A nanobody against a UPF0758 domain-containing protein from Methanomicrobia

The surface that the nanobody covered on this UPF0758 domain-containing protein from Methanomicrobia was made of short helical stretches and neighbouring loops. It was largely polar and charged, with a few aromatic side chains among the lysines and acids.

The target sequence was: MDNSKDSITILDLPPNEKPRERLAKVGEKNLSNAELLAIILRTGSKGNTAIDLATNLLRKYNGDMKQLFSADIQELSKIKGIGLAKAAQIKACFELARRMFEKKSIFKRL

The starting nanobody was: QVQLVESGGGLVQAGGSLRLSCAASGITISLLFMAWYRQDPGKQRALVARISDGGSTNYDDSVKGRFTISRDNAKNTVHLQMNSLKPEDTAVYYCNAFDLITGRRYWGQGTQVTVSS

Backbone model:
């Protein structure tokens, strides 16, 4: 039995557009953190859509993006529905952002 | 050289309390995320509690309501108050520092906590 036995995906959930389609329609600044994370996570897990996973991930960190940012890959990959592949996607996204932030912060320190 | 030194571990009976301390030197913790991790024999280290530079906290579900992480930036220390201890809390506890800007992590050498029934 695969994930489709539960037949619950972002496509099946009313009254939601898929996060990717919403981003194209209204722009990334108008998406919630859960919607943005769902796009990064790409797919759900058994019994959970990508938005469900993103919502649960944010709840684990009390909605604090810096706490989520500070999690290492082992910590992330132990969360239900988040394996190594999804943890790597999150860490890669955050590392690109950190590199942009680090340059700005180093400049301000000089 | 950056150094994190844990203290306050030991043997305690179930239901008891311990207070772990982590003293940092060679680095100022005020801009760092500080955390406590635990390691069981043969397992990878797992997060117990983390406190941001601004004071927000995140706890593993197994310790919520029993453990409290705190920081004292003036003394350059972080603490873990461990109440209502259970035998399954037995582990080596490590202090960790994370610099969000540089991406660097620093680790202490650990302190043993043993909870007897």
């Amino acid at each position: 039995m695969d994930n489709s036995k539960d037949s619950i995906t972002i496509l099946d959930l009313p009254p939601n557009e898929k996060p990717r389609e919403r981003l194209a329609k209204v722009g990334e600044k108008n998406l919630s953190n859960a919607e943005l994370l769902a796009i990064i996570l790409r797919t759900g897990s058994k019994g959970n859509t990508a938005i469900d996973l993103a919502t649960n991930l944010l709840r684990k960190y009390n909605g604090d993006m810096k706490q989520l940012f500070s999690a290492d890959i082992q910590e992330l990959s132990k969360i239900k529905g988040i394996g190594l592949a999804k943890a790597a996607q999150i860490k890669a996204c955050f590392e690109l952002a950190r590199r942009m932030f680090e340059k700005k912060s180093i400049f301000k320190r000089l | 050289q950056v150094q994190l030194v844990e203290s306050g571990g030991g043997l305690v009976q179930a239901g008891g309390s311990l207070r772990l301390s982590c003293a940092a030197s060679g680095i100022t913790i005020s801009l760092l995320f500080m955390a406590w991790y635990r390691q069981d024999p043969g397992k990878q280290r797992a997060l117990v509690a983390r406190i941001s530079d601004g004071g927000s906290t995140n706890y593993d579900d197994s310790v919520k309501g029993r453990f409290t992480i705190s920081r004292d930036n003036a003394k350059n220390t972080v603490h873990l108050q461990m109440n209502s201890l259970k035998p399954e809390d037995t582990a080596v506890y490590y202090c960790n520092a994370f610099d969000l800007i540089t991406g660097r992590r620093y680790w202490g050498q650990g302190t043993q906590v043993t909870v007897s029934s």

Residues are numbered sequentially along each chain, not by an antibody scheme, and every mutation was in the binder. All structures and binding outcomes here were estimated by computation, and none was measured.

In the first trial, Ile51 to Trp together with Ser52 to Thr was expected to lower affinity. Both CDR2 residues had only grazed the target's Gln67, and the variant could not be placed reliably on the target. The bulky tryptophan may have disturbed the loop, but the two mutations were not separated. The starting design was kept.

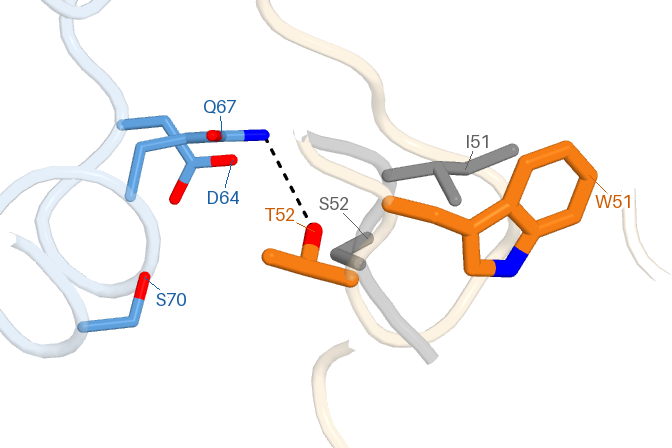
Ile51 to Trp and Ser52 to Thr near the target's Asp64, Gln67 and Ser70, with old side chains in gray, new ones in orange and target residues in blue. Here and below, any dashes link polar atoms that lie close in one sampled model; the description keeps to bonds found in a majority of the models.

For Leu100 to Tyr in CDR3, the prediction was that binding held steady. The leucine had packed against the target's Phe69, and the tyrosine reached Lys66 as well, while the binder's Phe33 lost touch with the target's Gln67. Gain and loss may have cancelled, and the mutation was not carried forward.

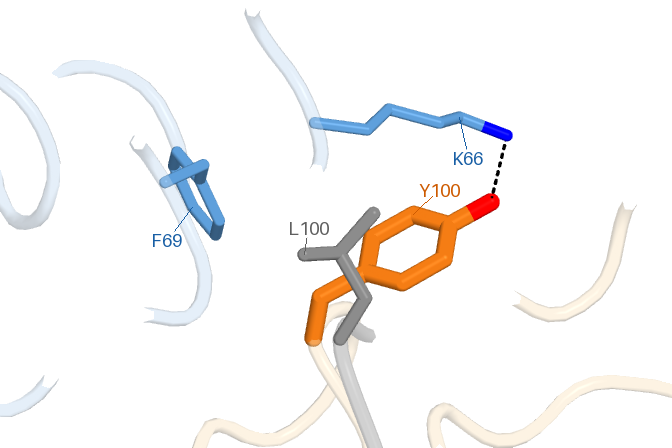
Leu100 to Tyr beside the target's Lys66 and Phe69.

The next trial combined Arg50 to Tyr, Thr57 to Ser and Phe98 to Tyr, and predicted binding was greatly diminished. Arg50 had formed a salt bridge with the target's Glu75 and both hydrogen-bonded to and rested on Ser70. The binder's Thr57 had made a backbone hydrogen bond to the target's Asn62, and Phe98 had lain against the target's Ser70. No dependable pose emerged. Losing the charge pair was a plausible cause, though any of the mutations could have contributed.

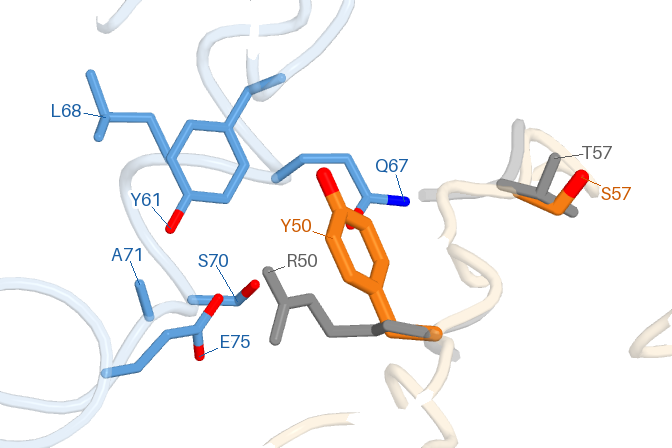
Arg50 to Tyr and Thr57 to Ser, laid onto the earlier pose near the target's Gln67, Ser70 and Glu75.

The Ile101 to Leu variant was modelled as binding on par with the starting design, which stayed in place. This CDR3 residue kept its backbone hydrogen bond to the target's Arg98 but stopped packing against Glu102 and Ser105, suggesting that those side-chain contacts contributed little.

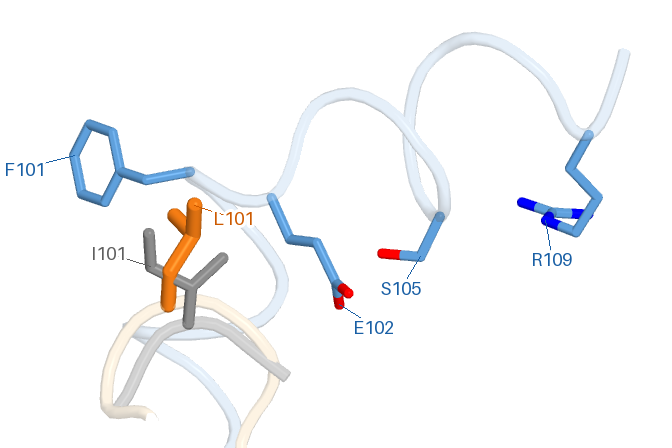
Ile101 to Leu near the target's Phe101, Glu102 and Ser105.

With Asn58 to Thr in CDR2, predicted affinity was essentially unchanged. The asparagine had hydrogen-bonded to the backbone of the target's Lys60 and leaned on Tyr61. Threonine kept only the packing, while the binder's Asp61 gained a salt bridge to the target's Lys60, perhaps in compensation. The mutation was not retained.

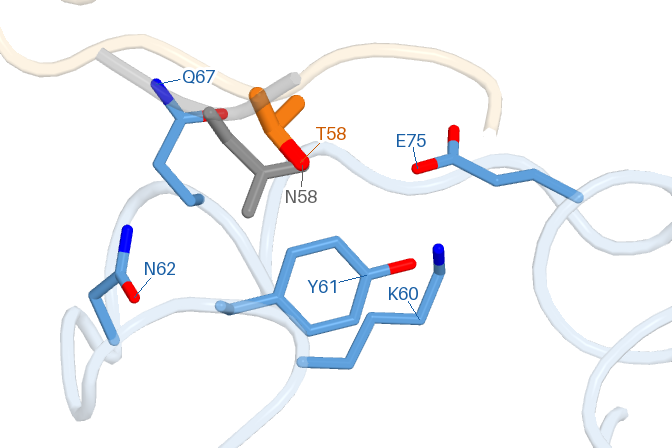
Asn58 to Thr beside the target's Lys60 and Tyr61.

Gly103 to Leu in CDR3 was expected to weaken binding. The glycine had barely reached the target's Arg98, and with leucine the complex had no well-defined arrangement. Lost contacts did not explain this. Glycine permits backbone angles that other residues disfavor, and the loop may have needed that freedom.

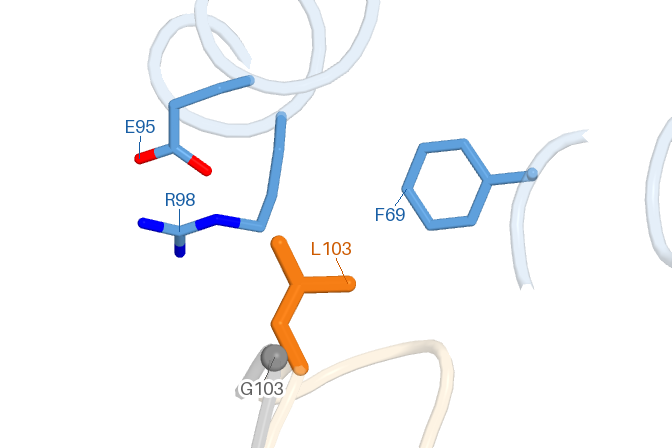
Gly103 to Leu near the target's Phe69, Glu95 and Arg98.

For Asn58 to His, the computed result was that binding improved. Histidine gave up the hydrogen bond to the target's Lys60 backbone but packed against Lys60, Tyr61 and Gln67. Its flat ring apparently covered this patch better than asparagine or threonine had. This became the best design so far.

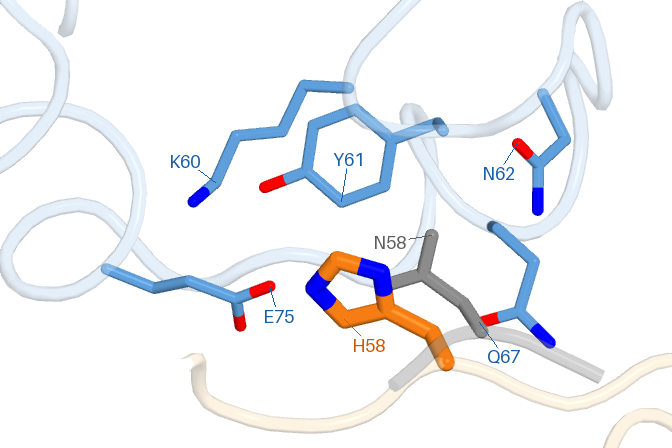
Asn58 to His among the target's Lys60, Tyr61 and Gln67.

Gly103 to Ser and Arg105 to Leu were then examined together, and modelled binding was sharply reduced. Gly103 had again been at the fringe of the target's Arg98, while Arg105 had hydrogen-bonded to the backbone of the target's Ser70, which a leucine side chain cannot do. The variant found no convincing pose. That fitted a need for glycine in the loop, but the arginine's share remained unknown.

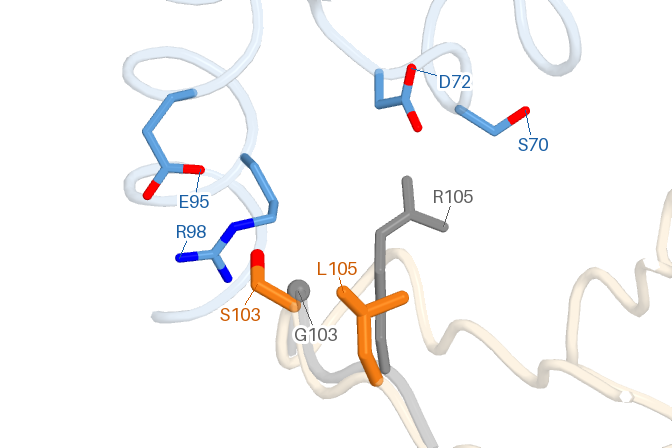
Gly103 to Ser and Arg105 to Leu, laid onto the earlier pose near the target's Ser70, Asp72 and Arg98.

The Phe98 to Leu variant was predicted to bind more weakly than the best design so far. The phenylalanine had rested on the target's Ser70, whereas the leucine met the target's Leu11 in a different pose altogether. In this background, the smaller side chain seemed insufficient to hold the original arrangement, and Phe98 stayed.

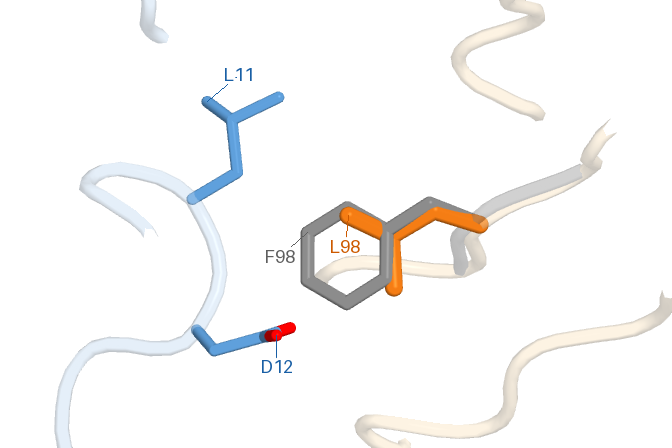
Phe98 to Leu near the target's Leu11 and Asp12, with the old binder laid onto the new pose.

Once Asp53 to Gln, Asp99 to Asn and Thr102 to Pro were in the sequence, expected affinity was far lower. Asp53 had brushed the target's Lys66, Asp99 had paired with the target's Arg109, and the backbone of Thr102 had hydrogen-bonded to the target's Arg98. No reliable complex was found. The mutations removed negative charge facing basic residues and put a rigid proline into CDR3, and these effects could not be disentangled.

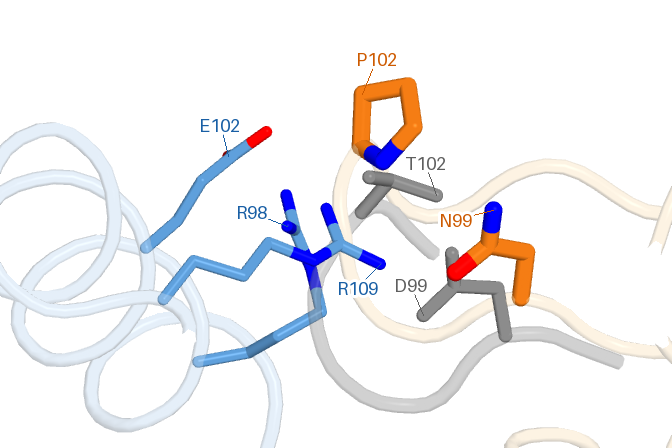
Asp99 to Asn and Thr102 to Pro, laid onto the earlier pose near the target's Arg98, Glu102 and Arg109.

Phe33 to Ile in CDR1, paired with Leu100 to Tyr, was expected to raise affinity. Phe33 had spread over the target's Lys66, Gln67 and Ser70, while isoleucine touched only Ser70. Tyr100 packed against the target's Lys66 and Phe69, as the leucine by then did. The binder's Phe98 gained contact with the target's Phe69, and the binder's Arg50 lost its hydrogen bond to the target's Ser70. Since Tyr100 alone had been neutral earlier, the smaller residue 33 may have let its neighbours settle, although it was never tried alone. Both mutations were carried forward.

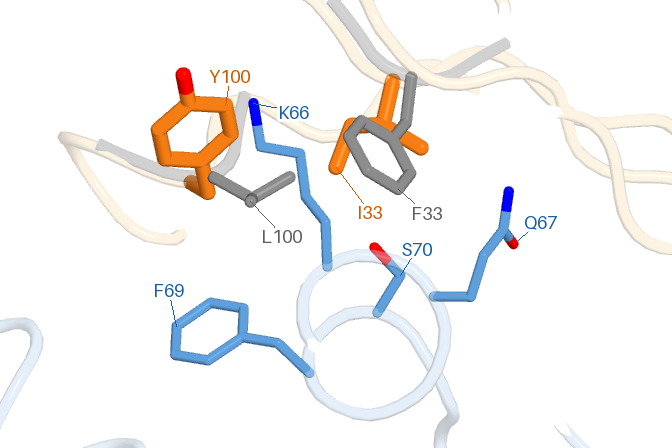
Phe33 to Ile and Leu100 to Tyr around the target's Lys66, Gln67, Phe69 and Ser70.

With Ser56 to Ala in CDR2, the prediction was that binding deteriorated. The serine had hydrogen-bonded to the target's Asp64 and Gln67, and alanine kept only the backbone bond to Gln67. As the mutation removed just a hydroxyl, that group very likely earned its place between these polar partners.

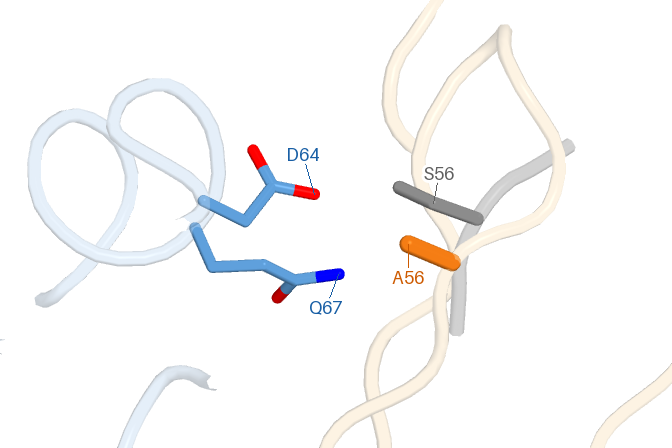
Ser56 to Ala beside the target's Asp64 and Gln67.

Ile33 to Asn was tried next, and it cut predicted binding severely. Asparagine replaced the packing against the target's Ser70 with a hydrogen bond to it. Both phenylalanine and isoleucine had served here, so the position seemed to prefer a nonpolar side chain. A new hydrogen bond may not have repaid the cost of stripping water from an amide.

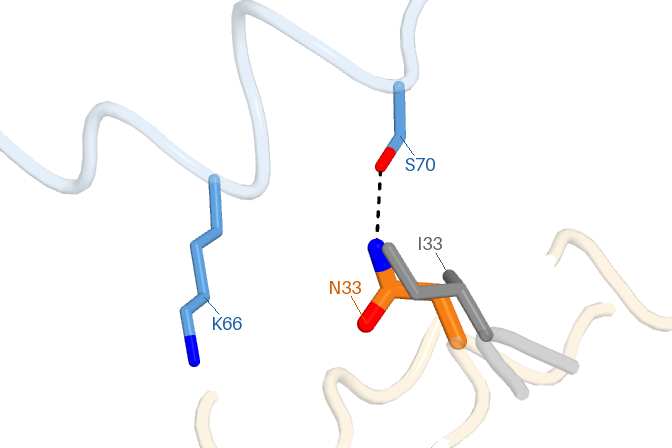
Ile33 to Asn near the target's Lys66 and Ser70.

The Arg50 to Gly variant was computed to bind far more weakly than the best design so far. By then the arginine hydrogen-bonded to the side chain and backbone of the target's Gln67, lay against Ser70 and paired with Glu75. Glycine could supply none of these side-chain interactions, and no credible pose remained. This single mutation pointed to Arg50 as an anchor.

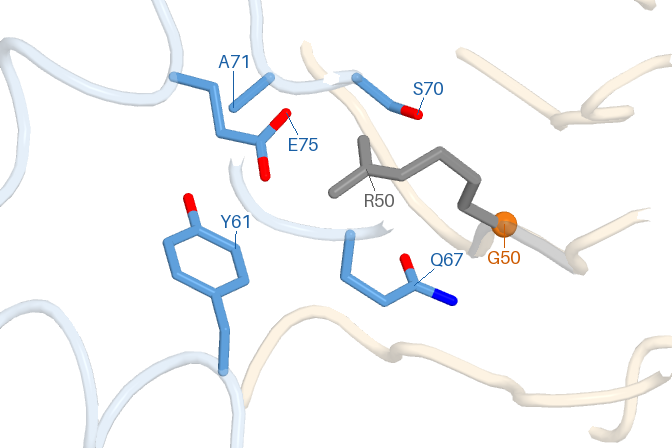
Arg50 to Gly, laid onto the earlier pose near the target's Gln67, Ser70 and Glu75.

With Arg50 to Lys and Tyr100 to Phe together, modelled affinity was lower. Lysine kept the salt bridge to the target's Glu75 and the bond to the Gln67 backbone. It packed on the Gln67 side chain instead of hydrogen-bonding to it, and did the reverse at Ser70. Phe100 covered the target's Lys66 and Phe69 as tyrosine had. Elsewhere, the binder's His58 left the target's Gln67, and the binder's Ile101 shifted from the target's Ser105 to Phe101. Arginine's broad guanidinium group may have suited the site better, but the missing tyrosine hydroxyl could also have mattered.

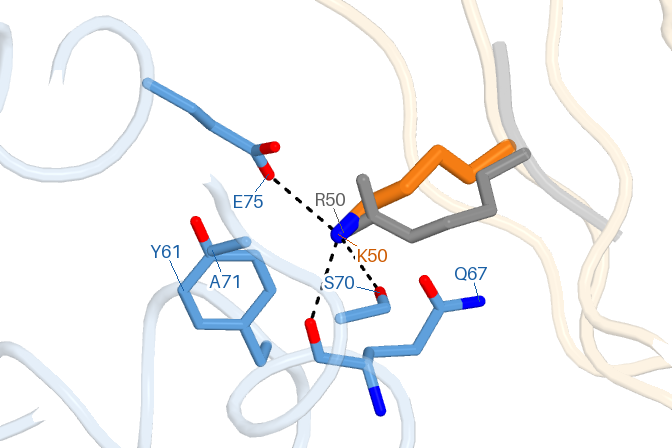
Arg50 to Lys near the target's Gln67, Ser70 and Glu75.

Asp53 to Ala in CDR2 was expected to lower affinity greatly. In the best design so far, this aspartate had come to form a salt bridge with the target's Lys66, and without it the binder could not be docked with any certainty. The charge pair appeared to be another anchor.

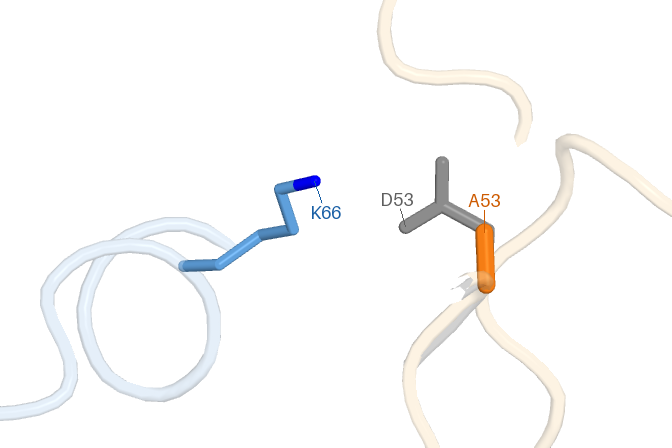
Asp53 to Ala, laid onto the earlier pose beside the target's Lys66.

For Ser30 to Arg with Ser52 to Thr, the calculations indicated better binding. Position 30 in CDR1 made no lasting contact as either residue. Ser52 had only skimmed the target's Gln67, whereas threonine, with its extra methyl group, packed against it. That was the visible gain, though an indirect effect of Arg30 could not be excluded. It also suggested that Trp51 had been the trouble in the first trial. Both mutations were kept.

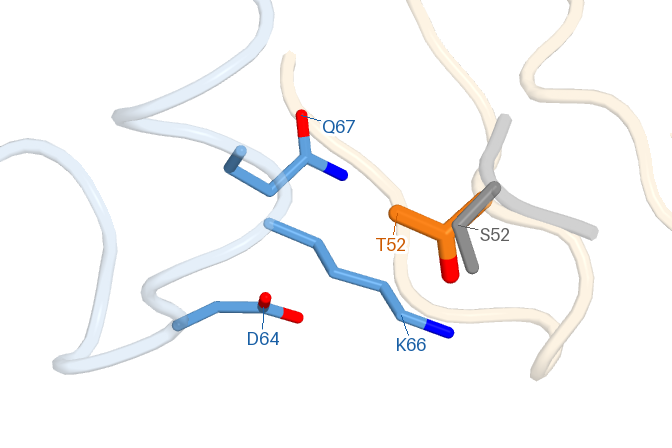
Ser52 to Thr near the target's Asp64, Lys66 and Gln67.

Leu31 to Lys, Phe98 to Leu and Arg105 to Lys were examined together, and predicted binding was enhanced. Position 31 stayed clear of the target, and Leu98 packed on the target's Phe69 and Ser70 as the phenylalanine had. Lys105 lost the arginine's hydrogen bond to the target's Ser70 backbone, and the binder's Ile33 also drew away from that serine. The contacts did not explain the gain. Leu98 had fared worse on its own earlier, so its effect apparently depended on the surrounding sequence. All three mutations were carried forward.

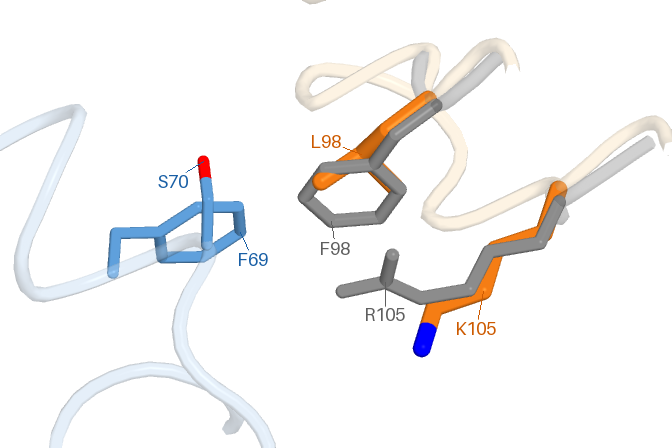
Phe98 to Leu and Arg105 to Lys near the target's Phe69 and Ser70.

That variant was the best overall, with a confidently modelled interface and far better predicted binding than the start. Its sequence was: QVQLVESGGGLVQAGGSLRLSCAASGITIRKLIMAWYRQDPGKQRALVARITDGGSTHYDDSVKGRFTISRDNAKNTVHLQMNSLKPEDTAVYYCNALDYITGRKYWGQGTQVTVSS

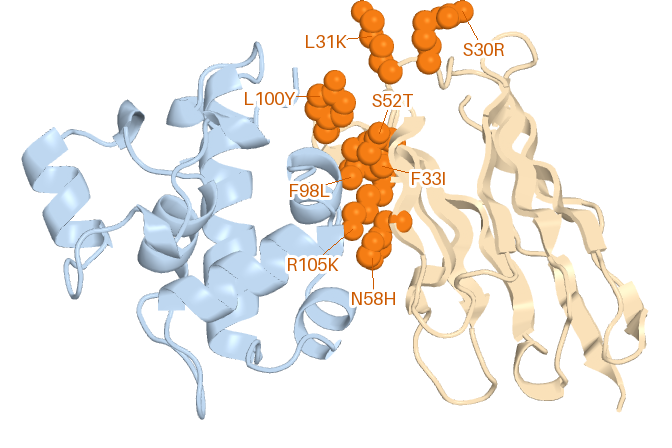
The whole final complex, with the target in pale blue, the binder in pale orange and side chains that differ from the start as orange spheres.

The predictions favored a binder anchored by polar CDR2 side chains: arginine at 50 for the target's Glu75 and Gln67, aspartate at 53 for its Lys66, and serine at 56 for its Asp64 and Gln67. Histidine at 58 covered the target's Lys60, Tyr61 and Gln67, and threonine at 52 added packing on that glutamine. In CDR3, Leu98 and Tyr100 lay against the target's Phe69, with the tyrosine also hydrogen-bonding to Lys66, while the backbone of binder residues 101 and 102 held the target's Arg98. The framework's Asp60 and Asp61 paired with the target's Lys78 and Lys60, respectively, though neither was tested by mutation.

The predictions also favored a nonpolar residue at binder position 33 and glycine at 103. They argued against stripping the charge from 50 or 53 or the hydroxyl from 56, and against assuming that a mutation such as Phe98 to Leu would behave alike in every background.